# Mutating a minibinder against endoribonuclease L-PSP

The target is endoribonuclease L-PSP from Nitrobacteraceae.

Target sequence: MSSQSAAAAGFSNAVEVRGPQRTLYIAGQVASFDDGRIPGNIEAQCHLIWDKIEKLLQDATMTLSDVVKTTVFLTSADDVDAFRRVRAQRLGDVKPASTLVVVSALVRPEFRVEIEAIASKAE

Starting binder: RREDDMLLDIINNKDREKLLREARKIIRKFEDKGYDVNITERKSPQKDGEIVYFILIWGYRER

The predicted pose of the binder on its target:
Amino acid sequence: MSSQSAAAAGFSNAVEVRGPQRTLYIAGQVASFDDGRIPGNIEAQCHLIWDKIEKLLQDATMTLSDVVKTTVFLTSADDVDAFRRVRAQRLGDVKPASTLVVVSALVRPEFRVEIEAIASKAE
Amino acid sequence: RREDDMLLDIINNKDREKLLREARKIIRKFEDKGYDVNITERKSPQKDGEIVYFILIWGYRER
């Protein structure tokens, strides 16, 4: 059961999945466009990553409402509020279980955020 | 936004009019390449009370 404070922060403390499922494991997405451009602004990077995740879900006939778990890597604690604002805009009432950590670096110094996800949809 | 659209660019500015002028240049660039372009505007309130505006630029082109 999710606590009320976690739900206000945009995630659930736990998500239970029951019965037959299709499960999609989404590799960590980083904020590069297909042509290699990387937005400098943290909120822009978050929007791009959510768009990439959404496209992967669409390929599997799923939506963001099917996301049950995310792991979020930021390179600065100063970016937590910006990340949460964009997540709220993109997920709305969807509350996946979530881990958020601040790490020393991502694979490119221009990447300020990386998000991996797991989605599950009843058959 | 349409299901087949791809995100082509994202830009931001505190000055909304300057942002719109920049967006029009980018839209024209992608339309010249054959894209059907749409935009989404979003506001981001900052800690100091200022608003940063974002324009997400979407496009579709067959292939």

Every structure and every change in binding described here is a model's prediction, not a measurement.

## 1. E3P and R42Y

The first step mutates the binder's E3, a loop residue that grazes target Q58, and R42, which lies on strand 2 against target H47. Together the mutations are predicted to strengthen binding, and this variant becomes the baseline.

P3 makes a backbone hydrogen bond to target K55, while Y42 keeps H47 and adds target Q89. Proline may steady the loop, and the aromatic ring probably offers a broader packing surface, but this step cannot separate their effects.

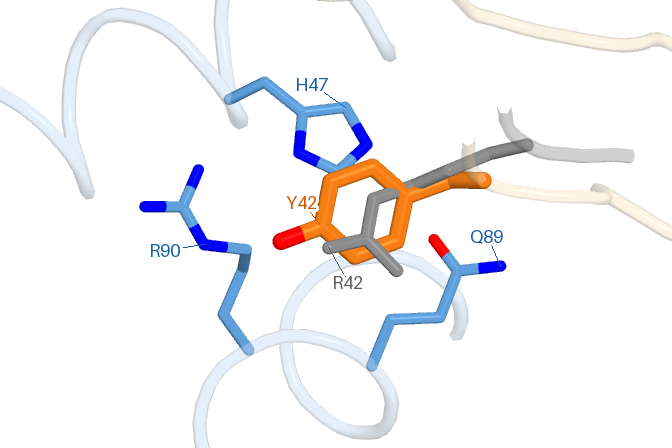
R42Y with target H47, Q89 and R90; the old side chain is gray, the new one orange and the target's residues blue. Here and below, any dashes link polar atoms that lie close in one sampled model; the text follows the consensus of the predictions, so the two can differ.

## 2. K43A

Binder K43, on strand 2, meets target Q89 through a backbone hydrogen bond. Alanine is predicted to be tolerated, with no real gain, so the baseline keeps lysine. A43 has no persistent contact with the target, which suggests that neither the lysine side chain nor that bond contributes much.

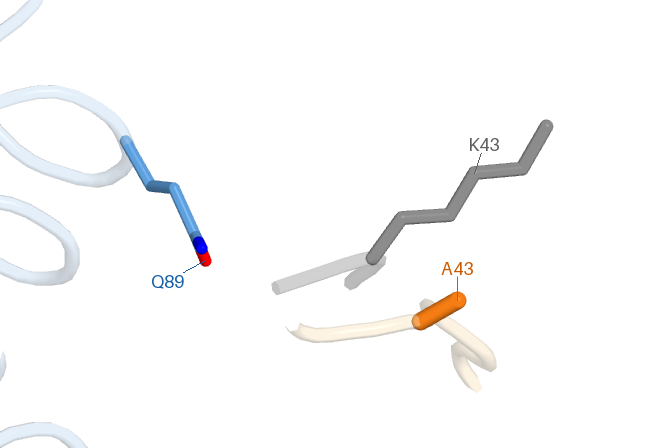
K43A beside target Q89.

## 3. P3E and S44V

Binder P3, with its backbone bond to target K55, returns to glutamate. On strand 2, valine replaces S44, which hydrogen bonds to target E43 and R85. The pair underperforms severely in silico and is dropped.

The binder can no longer be placed reliably on the target. Since the starting design docks with E3, suspicion falls on the valine, whose branched side chain has no hydroxyl to offer those charged partners. It is not tested alone, however.

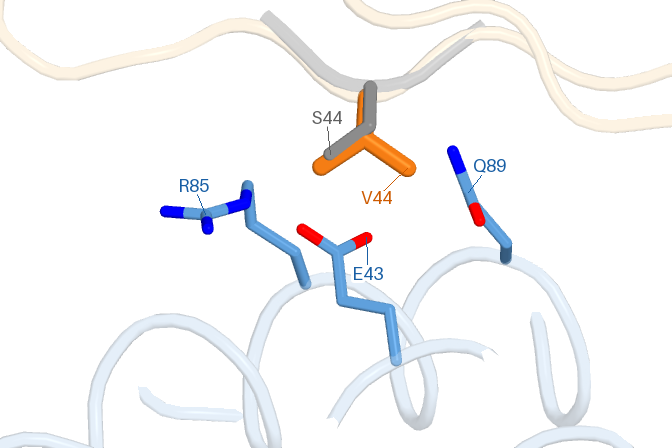
S44V laid onto the earlier pose, with target E43, R85 and Q89.

## 4. N12L

On strand 1, binder N12 rests against target N41. Leucine here is predicted to be advantageous and joins the baseline. L12 touches the same partner, so no new contact explains the gain. A nonpolar side chain of similar size may simply cost less to remove from water.

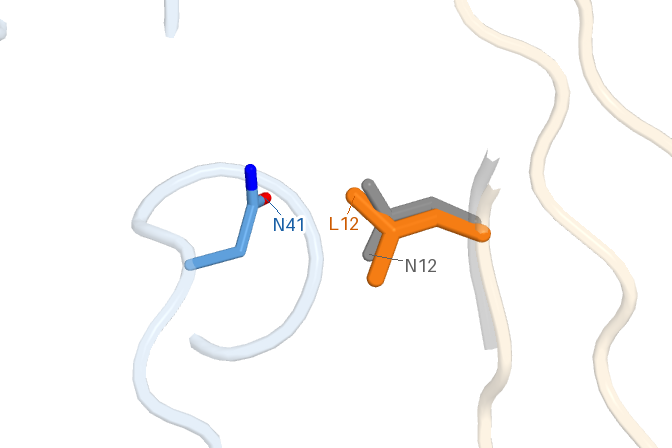
N12L next to target N41.

## 5. Y42R

Binder Y42, now lying across target H47, Q89 and R90, reverts to arginine. This is predicted to weaken binding sharply, and tyrosine stays.

R42 only brushes Q89. The effect also reaches strand 1, where binder L7 and I10 lose target F33, and I10 loses target L48 as well. The reversion isolates the value of the tyrosine, whose ring seems to help seat the whole sheet.

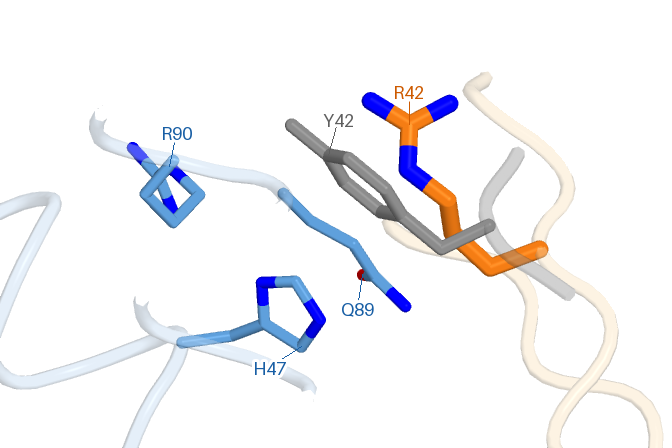
Y42R with target H47, Q89 and R90.

## 6. R1Q and L56A

In the baseline, the binder's terminal R1 only skims target E54 and Q58, while L56 on strand 3 sits against target H47. Changing them to glutamine and alanine is predicted to be highly damaging, and neither mutation is kept.

No trustworthy pose emerges, so there are no new contacts to read. Shortening L56 could leave a gap beside H47, though the loss of the arginine may also matter.

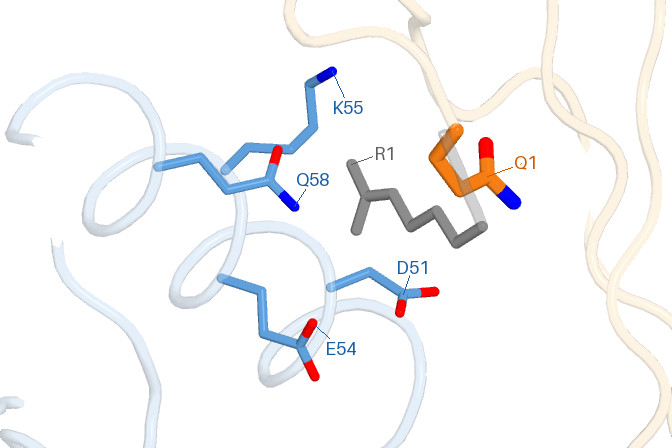
R1Q with target D51, E54, K55 and Q58.

## 7. W58Y

Tyrosine replaces binder W58, a strand 3 residue that leans on target D51. The variant outperforms the baseline by a wide margin in silico and takes its place.

Y58 preserves the packing and adds a hydrogen bond to D51. Elsewhere, binder Y42 gains a hydrogen bond to target R90. The likely advantage is that tyrosine keeps an aromatic face while placing a hydroxyl where the carboxylate can use it.

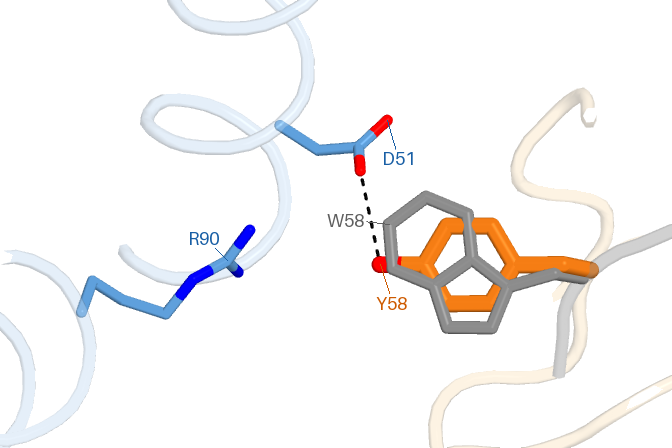
W58Y with target D51 and R90.

## 8. Y58D

Binder Y58, packed against and hydrogen bonded to target D51, becomes aspartate. Predicted binding weakens greatly, so the baseline retains Y58.

The binder adopts a different pose, with D58 in a salt bridge to target R37. Removing the ring and presenting a negative charge to D51 probably makes the original arrangement unfavorable, and the new ion pair does not appear to compensate.

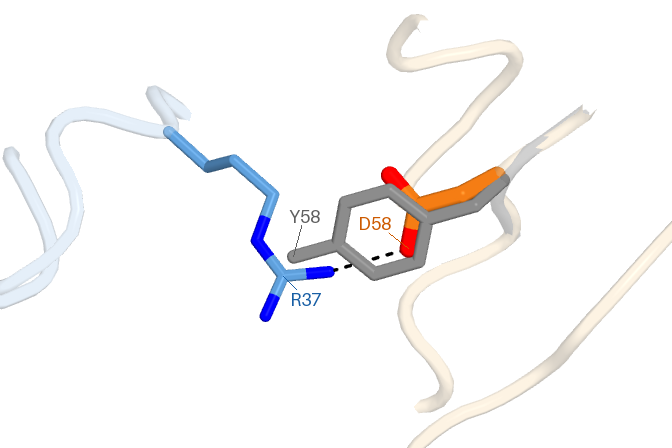
Y58D with target R37, the old binder laid onto the new pose.

## 9. Y42E

This step puts glutamate in place of binder Y42, which covers target H47, Q89 and R90 and hydrogen bonds to R90. The mutation is predicted to be very damaging and is discarded.

E42 holds on to H47 alone. One might expect an acid to pair with R90, but no salt bridge appears. The site seems to need tyrosine's reach and flat surface more than a complementary charge.

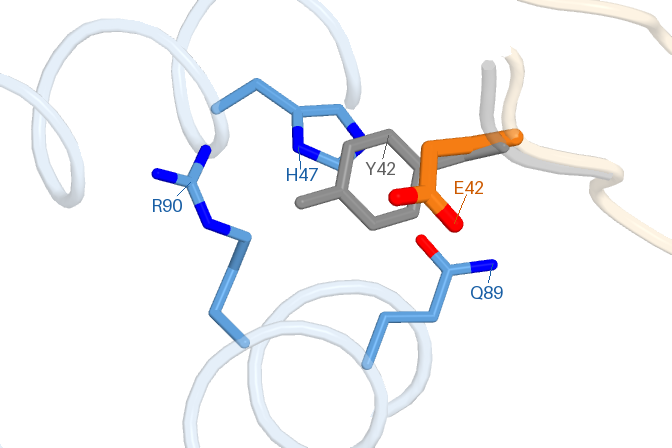
Y42E with target H47, Q89 and R90.

## 10. L8E

Binder L8, on strand 1, is linked to target R37 by a backbone hydrogen bond. With glutamate here, the design underperforms badly in silico, and leucine remains.

The model finds no dependable way to dock the variant. The contacts do not explain this, since glutamate could make the same backbone bond. Perhaps leucine supports the strand's conformation, or another acid next to binder D9 is unfavorable.

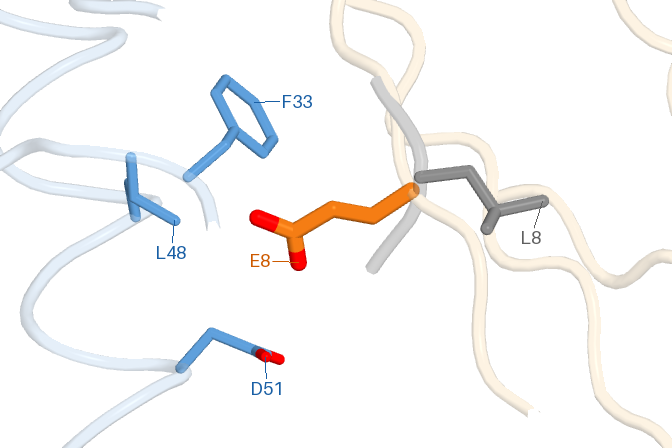
L8E laid onto the earlier pose, with target F33, L48 and D51.

## 11. L7A and D9H

Two residues on the binder's strand 1 change together: L7, which nestles against target F33, L48 and D51, and D9, which forms a salt bridge with target R37. The prediction is for much weaker binding, and the baseline stands.

The resulting pose is too uncertain to interpret. Alanine presumably gives up hydrophobic packing, and a mostly neutral histidine would give up the ion pair. Either loss, or both, could be responsible.

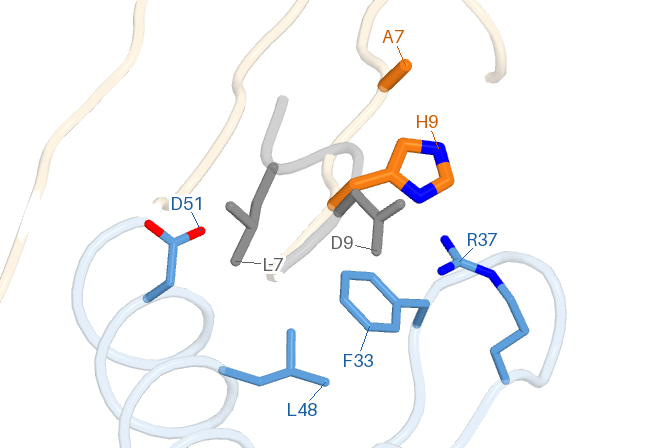
L7A and D9H laid onto the earlier pose, with target F33, R37, L48 and D51.

## 12. P3R

Arginine replaces binder P3, the loop residue with a backbone bond to target K55. The variant performs about as well as the baseline in silico and is not adopted.

R3 finds no stable partner, and binder R1 loses a salt bridge that it makes to target E54 in the current baseline. These contacts look dispensable, which also fits the idea that Y42 supplies most of the gain in step 1.

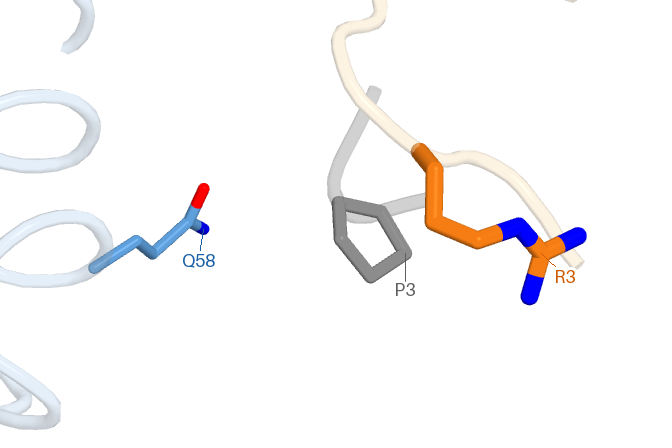
P3R with target Q58.

## 13. P3E and Q46R

Binder P3, still bonded through the backbone to target K55, becomes glutamate, while Q46 on strand 2, which hydrogen bonds to target E43, becomes arginine. The combination is predicted to be damaging and is set aside.

E3 retains the K55 bond. R46 forms a salt bridge with E43 but also comes close to the positive target R85, and binder K47 stops packing against target D81. Repulsion from R85 may outweigh the new bridge, although a cost from P3E cannot be excluded.

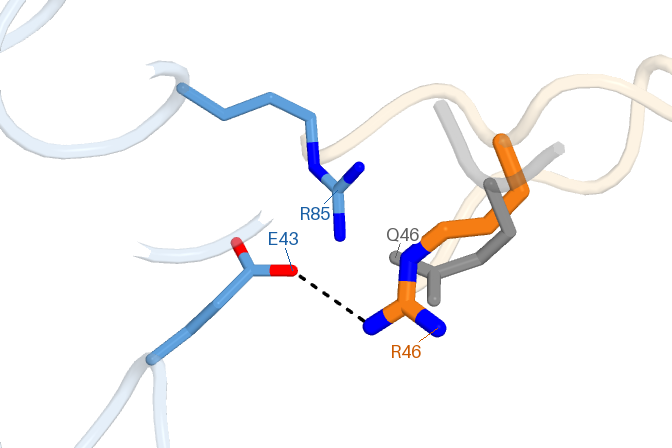
Q46R with target E43 and R85.

## 14. K47A

In the loop after strand 2, binder K47 lies against target D81 and forms a salt bridge with it. Trimming it to alanine is predicted to be tolerated, without improving on the baseline, which keeps K47. A47 makes no lasting target contact. The bridge probably earns little because both charges can be well solvated when apart.

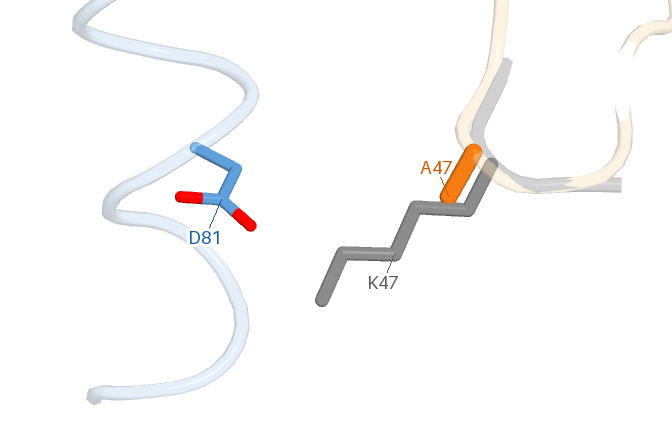
K47A beside target D81.

## 15. L56H

Binder L56, the strand 3 neighbor of target H47, is changed to histidine. In silico the variant underperforms heavily, so leucine is retained.

H56 still touches H47, but other contacts slip: binder D5 loses its backbone bond to target K55, and binder Y42 its hydrogen bond to target R90. A flat, polar ring probably fits this spot less well than leucine and disturbs the surrounding interface.

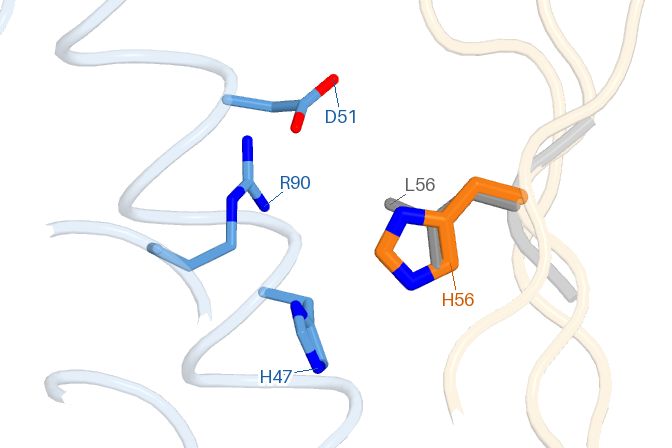
L56H with target H47, D51 and R90.

## 16. Y42K

Lysine takes the place of binder Y42, with its packing against target H47, Q89 and R90 and its hydrogen bond to R90. The mutation is predicted to weaken binding and is not carried forward.

K42 still reaches H47 and Q89, plausibly through its aliphatic stem, but has no contact with the like-charged R90. As with arginine and glutamate, a flexible charged chain seems to reproduce only part of what tyrosine does.

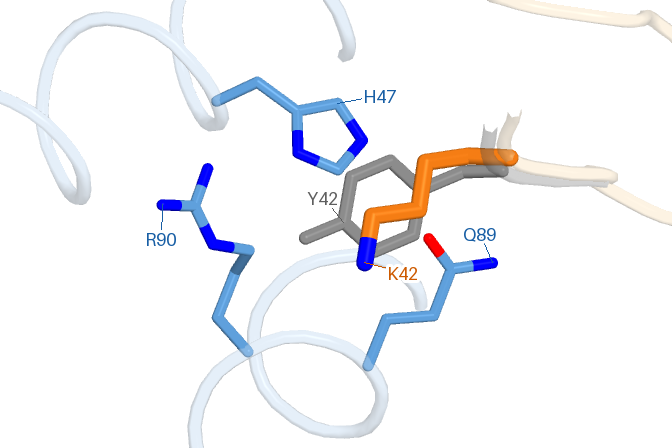
Y42K with target H47, Q89 and R90.

## What the target wants from a binder

The best design is the baseline from step 7. It carries E3P, N12L, R42Y and W58Y and far outperforms the starting binder in silico.

Final binder: RRPDDMLLDIILNKDREKLLREARKIIRKFEDKGYDVNITEYKSPQKDGEIVYFILIYGYRER

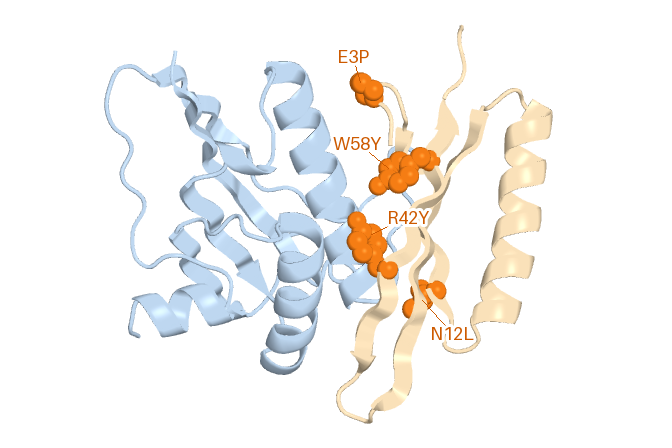
The final complex, with the target pale blue, the binder pale orange and the side chains that differ from the start as orange spheres.

The predictions favor a sheet that presents nonpolar and aromatic side chains to the target's helices, with hydroxyls for the charged residues there. The clearest preferences are tyrosine at binder position 42, spanning target H47, Q89 and R90, and tyrosine at 58, bonding to target D51. Leucine is favored at 56 against target H47, at 12 against target N41 and, for less clear reasons, at 8.

Binder L7, D9 and S44 appear worth keeping for hydrophobic packing, a salt bridge and hydrogen bonds respectively, as does the neutral Q46, though each is changed only in a pair. Binder I10 and F54 also pack into the interface but are untested. Positions 3, 43 and 47 each accept a substitution with little predicted effect.

The predictions argue against charged residues at binder position 42, acids at 8 or 58, and histidine at 56. On this surface they favor preserving close packing and well-placed hydroxyls over adding salt bridges.